# A nanobody interface on a bacterial gamma-glutamylcyclotransferase

Target, a bacterial gamma-glutamylcyclotransferase: MFYFAYGSNMSVPRLQARIPSARFYCSAVLPGYQLRFHKKGADGSAKCDVVETGMPGHEVHGVVFEFDLRHKPILDRYEGPRYRDKRVPVKTATGESLEVFLYEVGDKQAYTDPRLQPFDWYKQHVLQGARAAKLPEDYIQESILSVSTREDPDPKRERRELSIYPPDP

Starting nanobody (VHH): QVQLVEYGGGSVQAGGYLRLSCVASGSTSSIYKMGWYRQAPGKERELVASIFSFGVPNYADSVKGRFTISRDNAKNTVYLQMNSLKPEDTAVYYCAARTWDNPDKRYWGQGTQVTVSS

Folding the sequences together gives this model.
């Protein structure tokens, strides 16, 4: 089963820590959508969402993972009840259309807030995944790097989240 | 076990620039994040910019596009290039570091005064 990640789950180490069967399949483009850092997280920070605009030229870049369908309930639990899964076509680098599922905020009026900021460690996960998958640099600059962050008041959460990456020598 | 020393503070006119540096010594290999914080009189300390040892910098909205944080790992030094300075940037600027081995503690420098006159 194919999963389209556009946020922190684009980080292979992060997704595999939750779903060990997950395998990078390809990078892809979701046309007619825009990336937002506006989902209300339980920790008081913003998380990624996608908004369907239908506008030509709007697109979200992401990563397609393949994983064991039996593990989808585990992924659903990590994503929580404020996300809803949706089946959509994405376009691969070769122009092939691929049917995937993604998570989007189901009730955007109730569960988004454009004034929230992501934590800096959350943005690091999104950036690590985007760079590892070689997403276009102009997309990274405009949609990820431009987003302002705040510091997590819980330093143990910050360390735990980042510990999945190799320590510096 | 980590000591931080700031350099480069001073007074400038609005629209000017300053470059701060922070030199780390001691157990510097355990540092995973360094940053600049500032505190104006009567206000709480706020994050200005941070940089992970393995990642890209992050900025507060109020300084984005004007300030640049960078690091020189060989010198264990982080820099804050501050351009297009405004009177509201007037504050004591503190360097800070976090380490893998002591996540509950943040190491601080003594601070350096930045004053921007209109």
């Amino acid at each position: 089963m194919f999963y389209f990640a556009y946020g922190s789950n684009m980080s292979v180490p992060r997704l595999q820590a939750r779903i060990p069967s997950a395998r990078f399949y390809c990078s892809a483009v979701l046309p007619g959508y825009q990336l937002r850092f506006h989902k209300k997280g339980a920790d008081g920070s913003a998380k990624c969402d996608v908004v369907e605009t239908g506008m030509p030229g709007h697109e979200v870049h992401g990563v397609v993972f393949e994983f064991d369908l039996r593990h989808k309930p585990i992924l659903d639990r990590y994503e929580g009840p404020r996300y809803r899964d949706k089946r959509v076509p994405v376009k691969t680098a070769t122009g092939e259309s691929l049917e995937v599922f993604l998570y989007e905020v189901g009730d955007k009026q109730a569960y988004t807030d454009p004034r929230l900021q992501p934590f800096d460690w959350y943005k690091q996960h999104v950036l690590q995944g985007a760079r590892a998958a070689k997403l276009p640099e102009d997309y990274i600059q405009e949609s990820i790097l431009s987003v302002s962050t705040r510091e997590d008041p819980d330093p143990k959460r910050e360390r735990r989240e980042l510990s999945i990456y190799p320590p510096d020598p | 076990q980590v000591q931080l020393v700031e350099y480069g503070g001073g007074s400038v006119q609005a629209g000017g620039y300053l470059r701060l540096s922070c030199v780390a010594s001691g157990s510097t290999s355990s540092i995973y994040k360094m940053g600049w914080y500032r505190q104006a009189p009567g206000k709480e300390r706020e994050l200005v910019a941070s940089i992970f040892s393995f990642g890209v910098p992050n900025y507060a909205d109020s300084v984005k596009g004007r300030f640049t944080i960078s690091r020189d790992n060989a010198k264990n030094t982080v820099y804050l290039q501050m351009n297009s300075l405004k009177p509201e940037d007037t504050a004591v600027y503190y360097c800070a570091a976090r380490t893998w081995d002591n996540p509950d503690k943040r190491y601080w420098g003594q601070g350096t005064q930045v004053t921007v006159s209109s």

The site comprised two helical stretches of the target, D120 to L127 and P155 to S163, along with neighbouring residues, notably L145 to E151. It offered an acidic cluster (D120, E151, E158), nonpolar surface (W121, L127, L162) and a basic edge (K156, R159). In the starting design, binder K33, R98 and R106 paired with the acids, CDR2 covered much of the nonpolar surface, and CDR3 reached the basic edge.

Residues were numbered sequentially along each chain, not by an antibody scheme. All structures and effects on binding were a prediction model's estimates, presumably sensible but never measured. Each mutant was compared with the reference, the best design up to that point.

## CDR2 and CDR1

V56S, in CDR2, was expected to enhance affinity. The valine had rested against target L127, whereas the serine formed a hydrogen bond with target Q124. Elsewhere, binder N58 gained a hydrogen bond to target K123, and binder R71 a salt bridge to target D168. A small hydroxyl side chain probably suited the nearby glutamine amide better than a branched hydrocarbon did. This mutant became the reference.

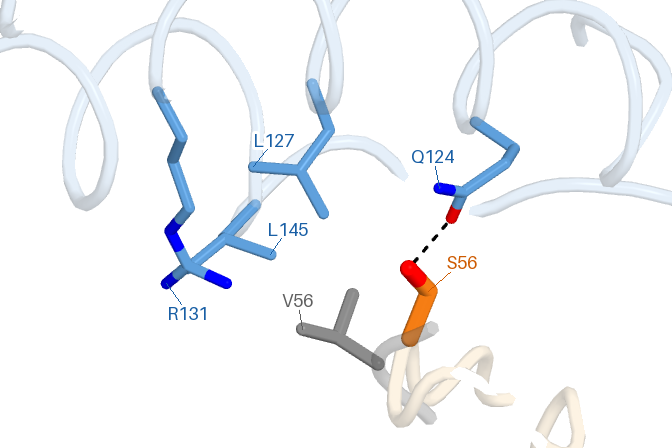
V56S near target Q124, L127, R131 and L145, with the old side chain in gray, the new one in orange and target residues in blue. Dashes in these pictures mark polar contacts in a single prediction; the text goes by what most predictions agree on, which may be fewer bonds.

K33E in CDR1, combined with F54Y in CDR2, was expected to reduce affinity sharply. K33 had formed salt bridges with target D120, E151 and E158, and F54 had lain against target Q124 and L162. The mutant could not be placed reliably on the target. A carboxylate facing the acidic cluster was the likeliest cause, although the added tyrosine hydroxyl could have contributed. Neither substitution was kept.

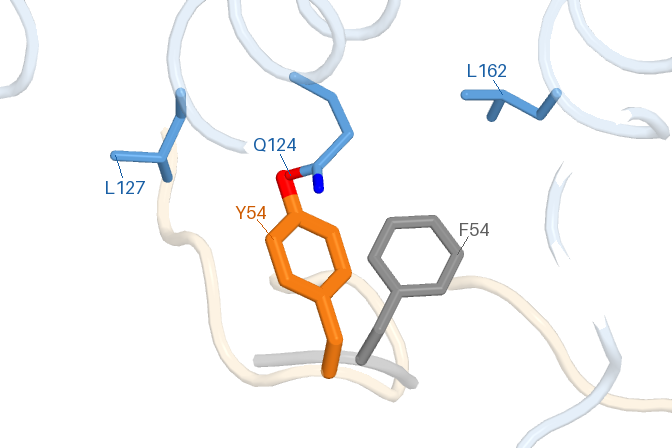
F54Y, with the mutant superimposed on the reference pose, beside target Q124, L127 and L162.

K33R on its own left predicted affinity essentially unchanged. Arginine retained the salt bridges to target D120, E151 and E158 and also pressed against both glutamates, while the hydrogen bonds from binder N58 to target K123 and from binder D61 to target Q117 disappeared. Positive charge seemed to matter more here than the shape of the group carrying it. The reference kept its lysine.

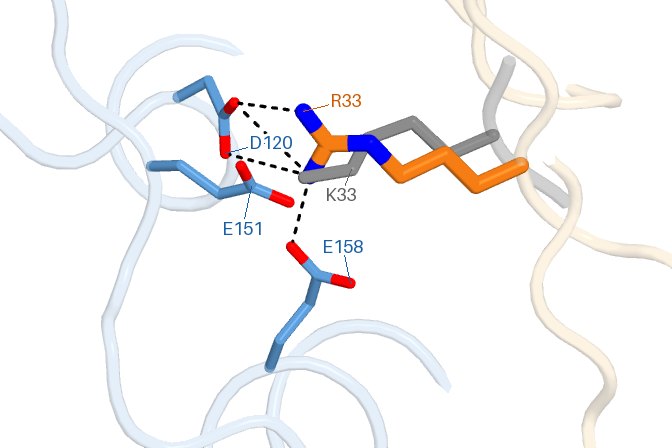
K33R among target D120, E151 and E158.

With F52A in CDR2, predicted affinity decreased steeply. The phenyl ring had contacted target D120, Q124 and L162, spanning both helical stretches, and the alanine mutant had no trustworthy binding orientation. A methyl group presumably could not fill the space between them. F52 was retained.

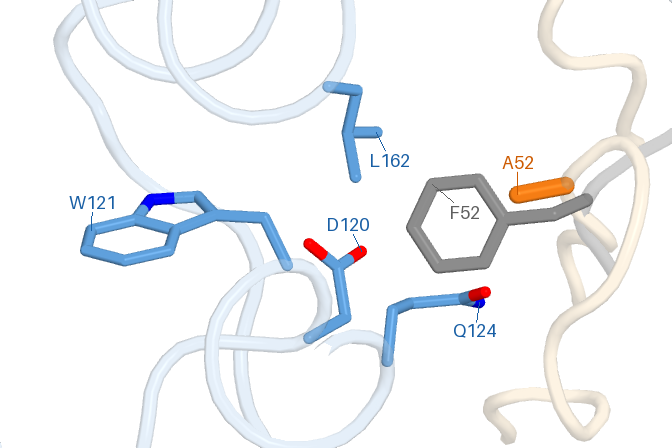
F52A with target D120, W121, Q124 and L162.

## CDR2 and CDR3

The mutant carrying F54L in CDR2 and D104E in CDR3 was expected to be a stronger binder. Leucine preserved the contacts with target Q124 and L162 and added Y165. Glutamate preserved the salt bridge and packing with target K156 and, being a methylene longer, also reached P155. Binder F52 extended its contacts to target W121 and E158, and the backbone of binder S56 hydrogen-bonded to target Q124, although the links from binder N58 to target K123 and from binder R71 to target D168 were lost.

A closer fit in both loops was a plausible explanation, but the contributions of the substitutions could not be separated. Both joined V56S in the new reference.

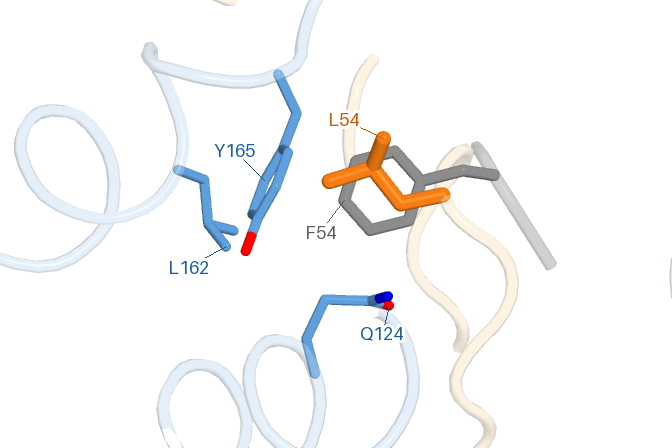
F54L beside target Q124, L162 and Y165.

N58P in CDR2, together with R106K in CDR3, was expected to hurt binding. N58 had touched target D120 and hydrogen-bonded to T149, whereas proline made no lasting contact. Lysine maintained the arginine's salt bridge to target E151. The nanobody shifted, picking up contacts with target E151, D120 and P166 through its L47, S50 and G55, but losing those of binder F52 with target E158 and binder S56 with target Q124. Proline's missing side-chain amide and constrained backbone may have driven the move, though R106K could not be excluded. The pair was dropped.

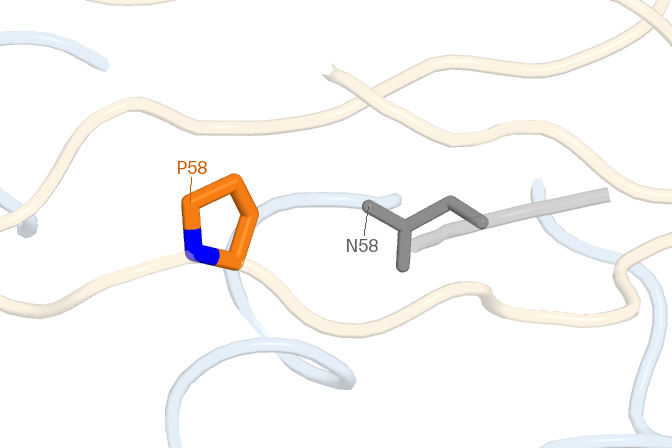
N58P, with the earlier binder superimposed on the new pose and no target residue near enough to draw.

F52L was expected to reduce affinity. Leucine still met target D120, Q124 and L162 but fell short of W121 and E158. Binder Y37 lost its hydrogen bond to target E151, and binder L54 and N58 parted from target L162 and D120, respectively, although N58 gained a bond to the target T149 backbone. Hydrophobicity alone apparently could not replace the broad, flat ring, so the reference stood.

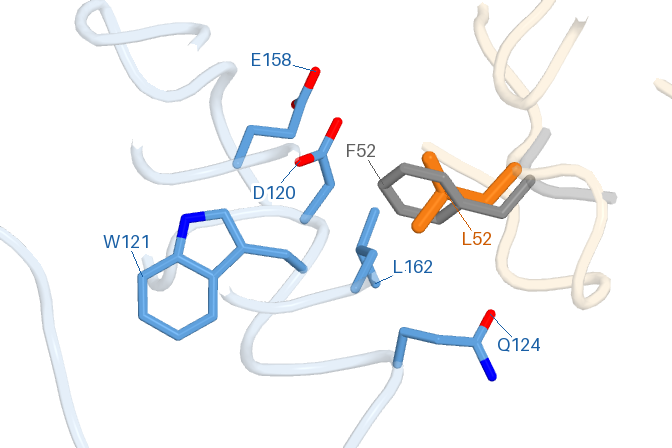
F52L surrounded by target D120, W121, Q124, E158 and L162.

When F52L was paired with P103R in CDR3, predicted affinity also decreased relative to the reference. Leucine now touched only target Q124. P103 had sat against target P155 and R159, but the arginine found no stable partner, perhaps because that edge was already positive. Binder Y32 gained contact with target R159, while binder L54 lost target L162 and binder P57 lost target K123 and L145. Since F52L was unfavourable alone, the cost of P103R remained uncertain. Neither was carried forward.

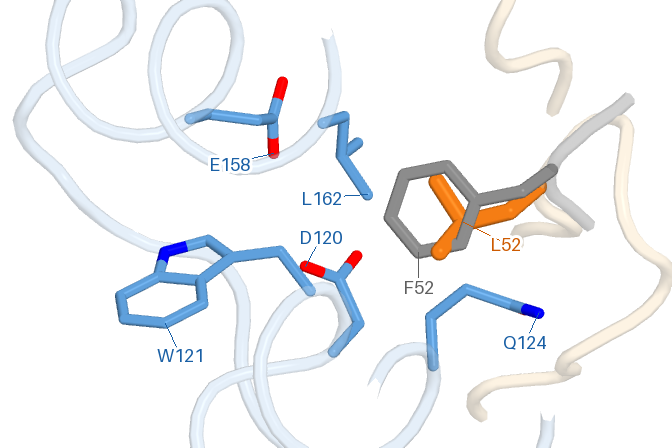
F52L in the double mutant, with target D120, W121, Q124, E158 and L162.

G55S and Y59T, both in CDR2, gave a mutant expected to be a much weaker binder. G55 had only grazed target Q124 and L127, as Y59 had target S148 and T149, and neither replacement held a consistent contact. The backbone hydrogen bonds from binder S56 and P57 to target Q124 and K123 vanished, as did the contact of binder L54 with target L162. The direct contacts were too faint to explain so large an effect; the glycine, the tyrosine or both may have supported the loop's shape. Both original residues stayed.

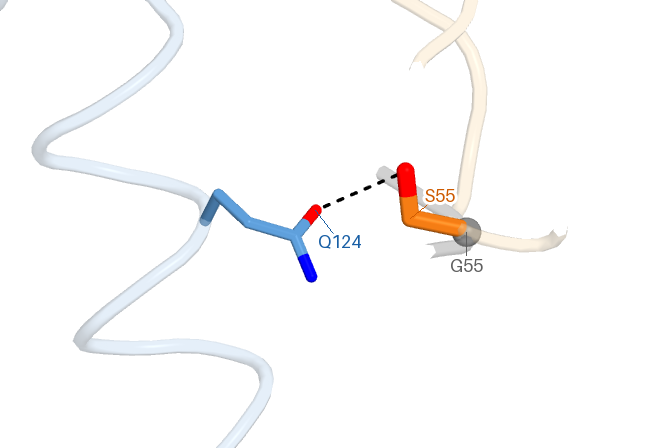
G55S next to target Q124.

S53G in CDR2 with R106K in CDR3 was expected to hurt affinity. S53 had made no persistent target contact, and glycine merely brushed target D168. Lysine again preserved the bridge to target E151. Binder R71 regained its salt bridge to target D168, but binder R98 lost its bridge to target E158, and binder L54 and E104 came away from target L162 and P155. Either a looser CDR2 or altered geometry around the acids could have been responsible. The reference was unchanged.

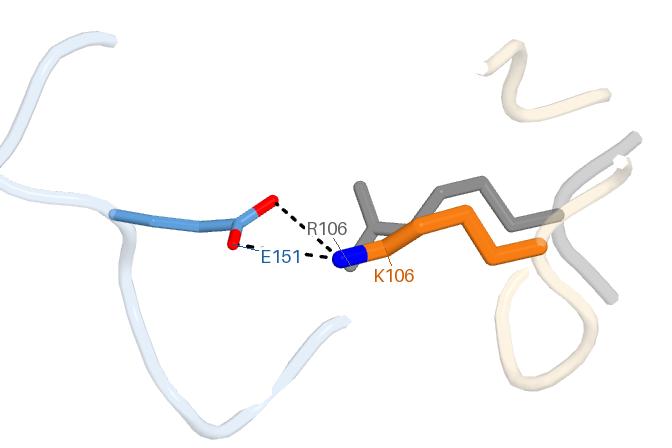
R106K beside target E151.

## Around the target's P155 to S163 helix

R98W, in CDR3, was expected to reduce affinity greatly. Arginine had formed salt bridges with target E151 and E158, which tryptophan hardly reached. Binder K33 also lost its bridge to target E151, and binder L54 its contact with target L162. A bulky, neutral indole probably left the acidic cluster short of countercharge. R98 was kept.

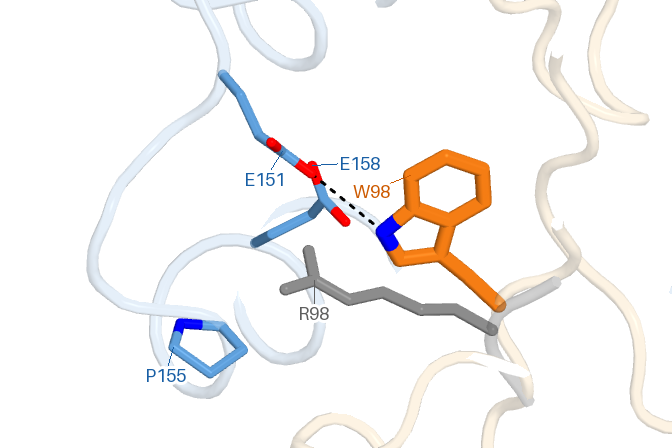
R98W with target E151, P155 and E158.

For W100Y, also in CDR3, predicted affinity stayed about level. Tyrosine kept the backbone hydrogen bond and packing with target R159 but gave up the contact with target L162, and binder D61 lost its hydrogen bond to target Q117. Either aromatic ring seemed adequate alongside the arginine, and the backbone bond needed no particular side chain. Tryptophan remained in the reference.

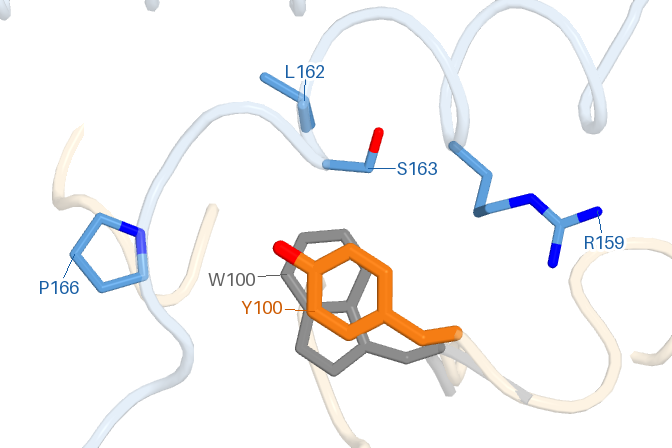
W100Y near target R159, L162, S163 and P166.

Combining P57L in CDR2 with E104K in CDR3 caused a large decrease in predicted affinity. P57 had leaned on target L145 and hydrogen-bonded through its backbone to K123, while E104 had touched target P155 and paired with K156. No dependable complex emerged for the mutant. Repulsion between the new lysine and target K156 was plausible, as was a loss of rigidity in CDR2. Both substitutions were discarded.

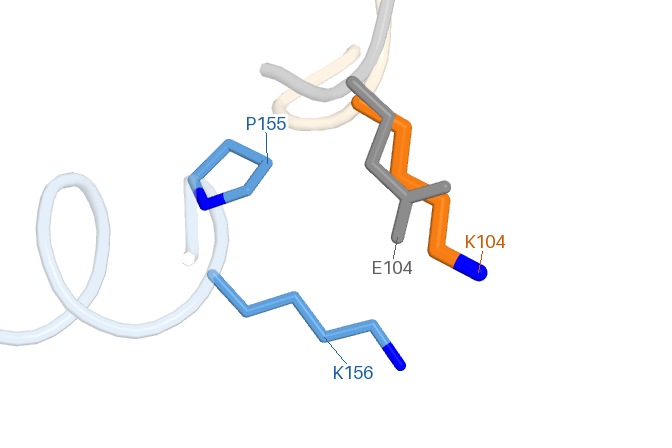
E104K beside target P155 and K156.

The single mutant E104V was expected to be a weaker binder. Valine still touched target K156 but could not form the salt bridge and no longer reached P155. With no contacts changing elsewhere, this suggested that the glutamate's charge, and possibly its length, was useful. E104 was retained.

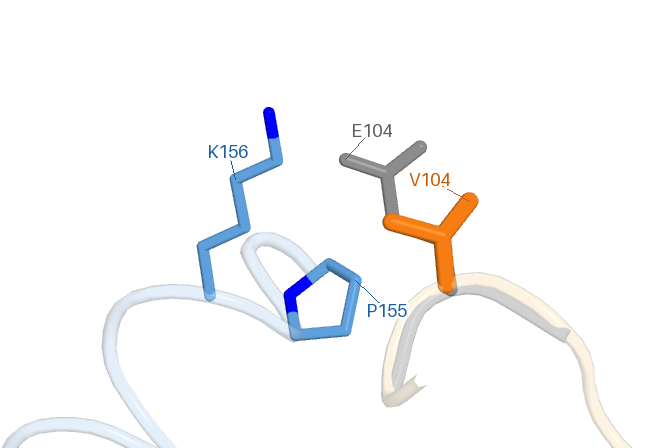
E104V beside target P155 and K156.

## CDR2 between the helices

F52I was expected to hurt binding. Isoleucine held on to target D120, Q124 and L162 but missed W121 and E158, much as leucine had. Binder L54, P57 and N58 also lost their packing against target L162, L145 and D120, respectively. The phenyl ring probably both filled this space and seated the neighbouring CDR2 residues. The substitution was not adopted.

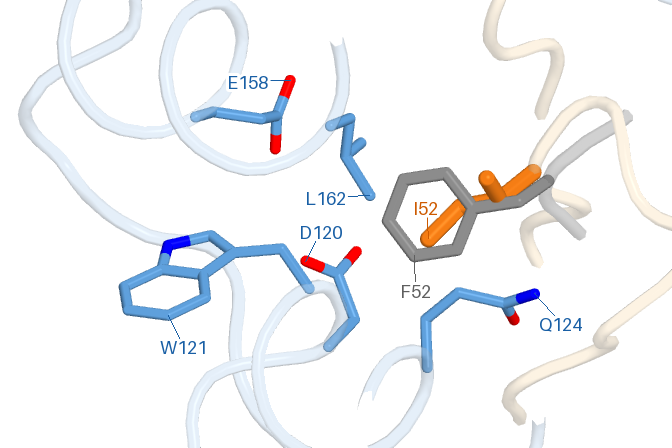
F52I among target D120, W121, Q124, E158 and L162.

## The whole interface

The best design carried F54L, V56S and D104E. It was expected to be a much stronger binder than the starting nanobody, although its interface was predicted with only moderate confidence.

Its sequence was: QVQLVEYGGGSVQAGGYLRLSCVASGSTSSIYKMGWYRQAPGKERELVASIFSLGSPNYADSVKGRFTISRDNAKNTVYLQMNSLKPEDTAVYYCAARTWDNPEKRYWGQGTQVTVSS

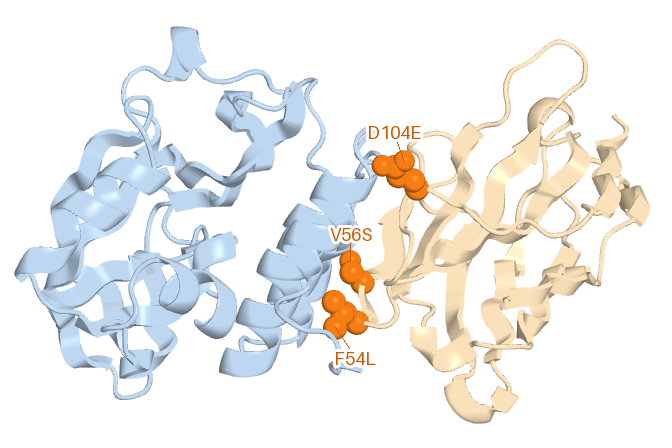
The whole complex, with the target in pale blue, the binder in pale orange and the side chains from F54L, V56S and D104E as orange spheres.

The predictions favoured a binder that matched the target's charges around an aromatic centre. Binder K33, R98 and R106 supplied positive charge to the cluster of target D120, E151 and E158. Lysine and arginine served about equally at 33, whereas lysine at 106 was never tested alone. Opposite target K156, binder position 104 preferred an acid, with glutamate also reaching target P155. Between the helices, binder position 52 favoured phenylalanine over alanine, leucine and isoleucine.

Around that centre, the predictions favoured a small polar serine at binder position 56, near target Q124, and accepted tryptophan or tyrosine at 100, against target R159. Leucine at binder position 54 fitted against target L162 and Y165, though its benefit was seen only together with D104E. They argued against removing the charge at binder positions 98 and 104 or shrinking the ring at 52. Less directly, the double mutants cautioned against reversing the charges at 33 and 104 and against disturbing G55, P57, N58 and Y59, which may have held CDR2 in place.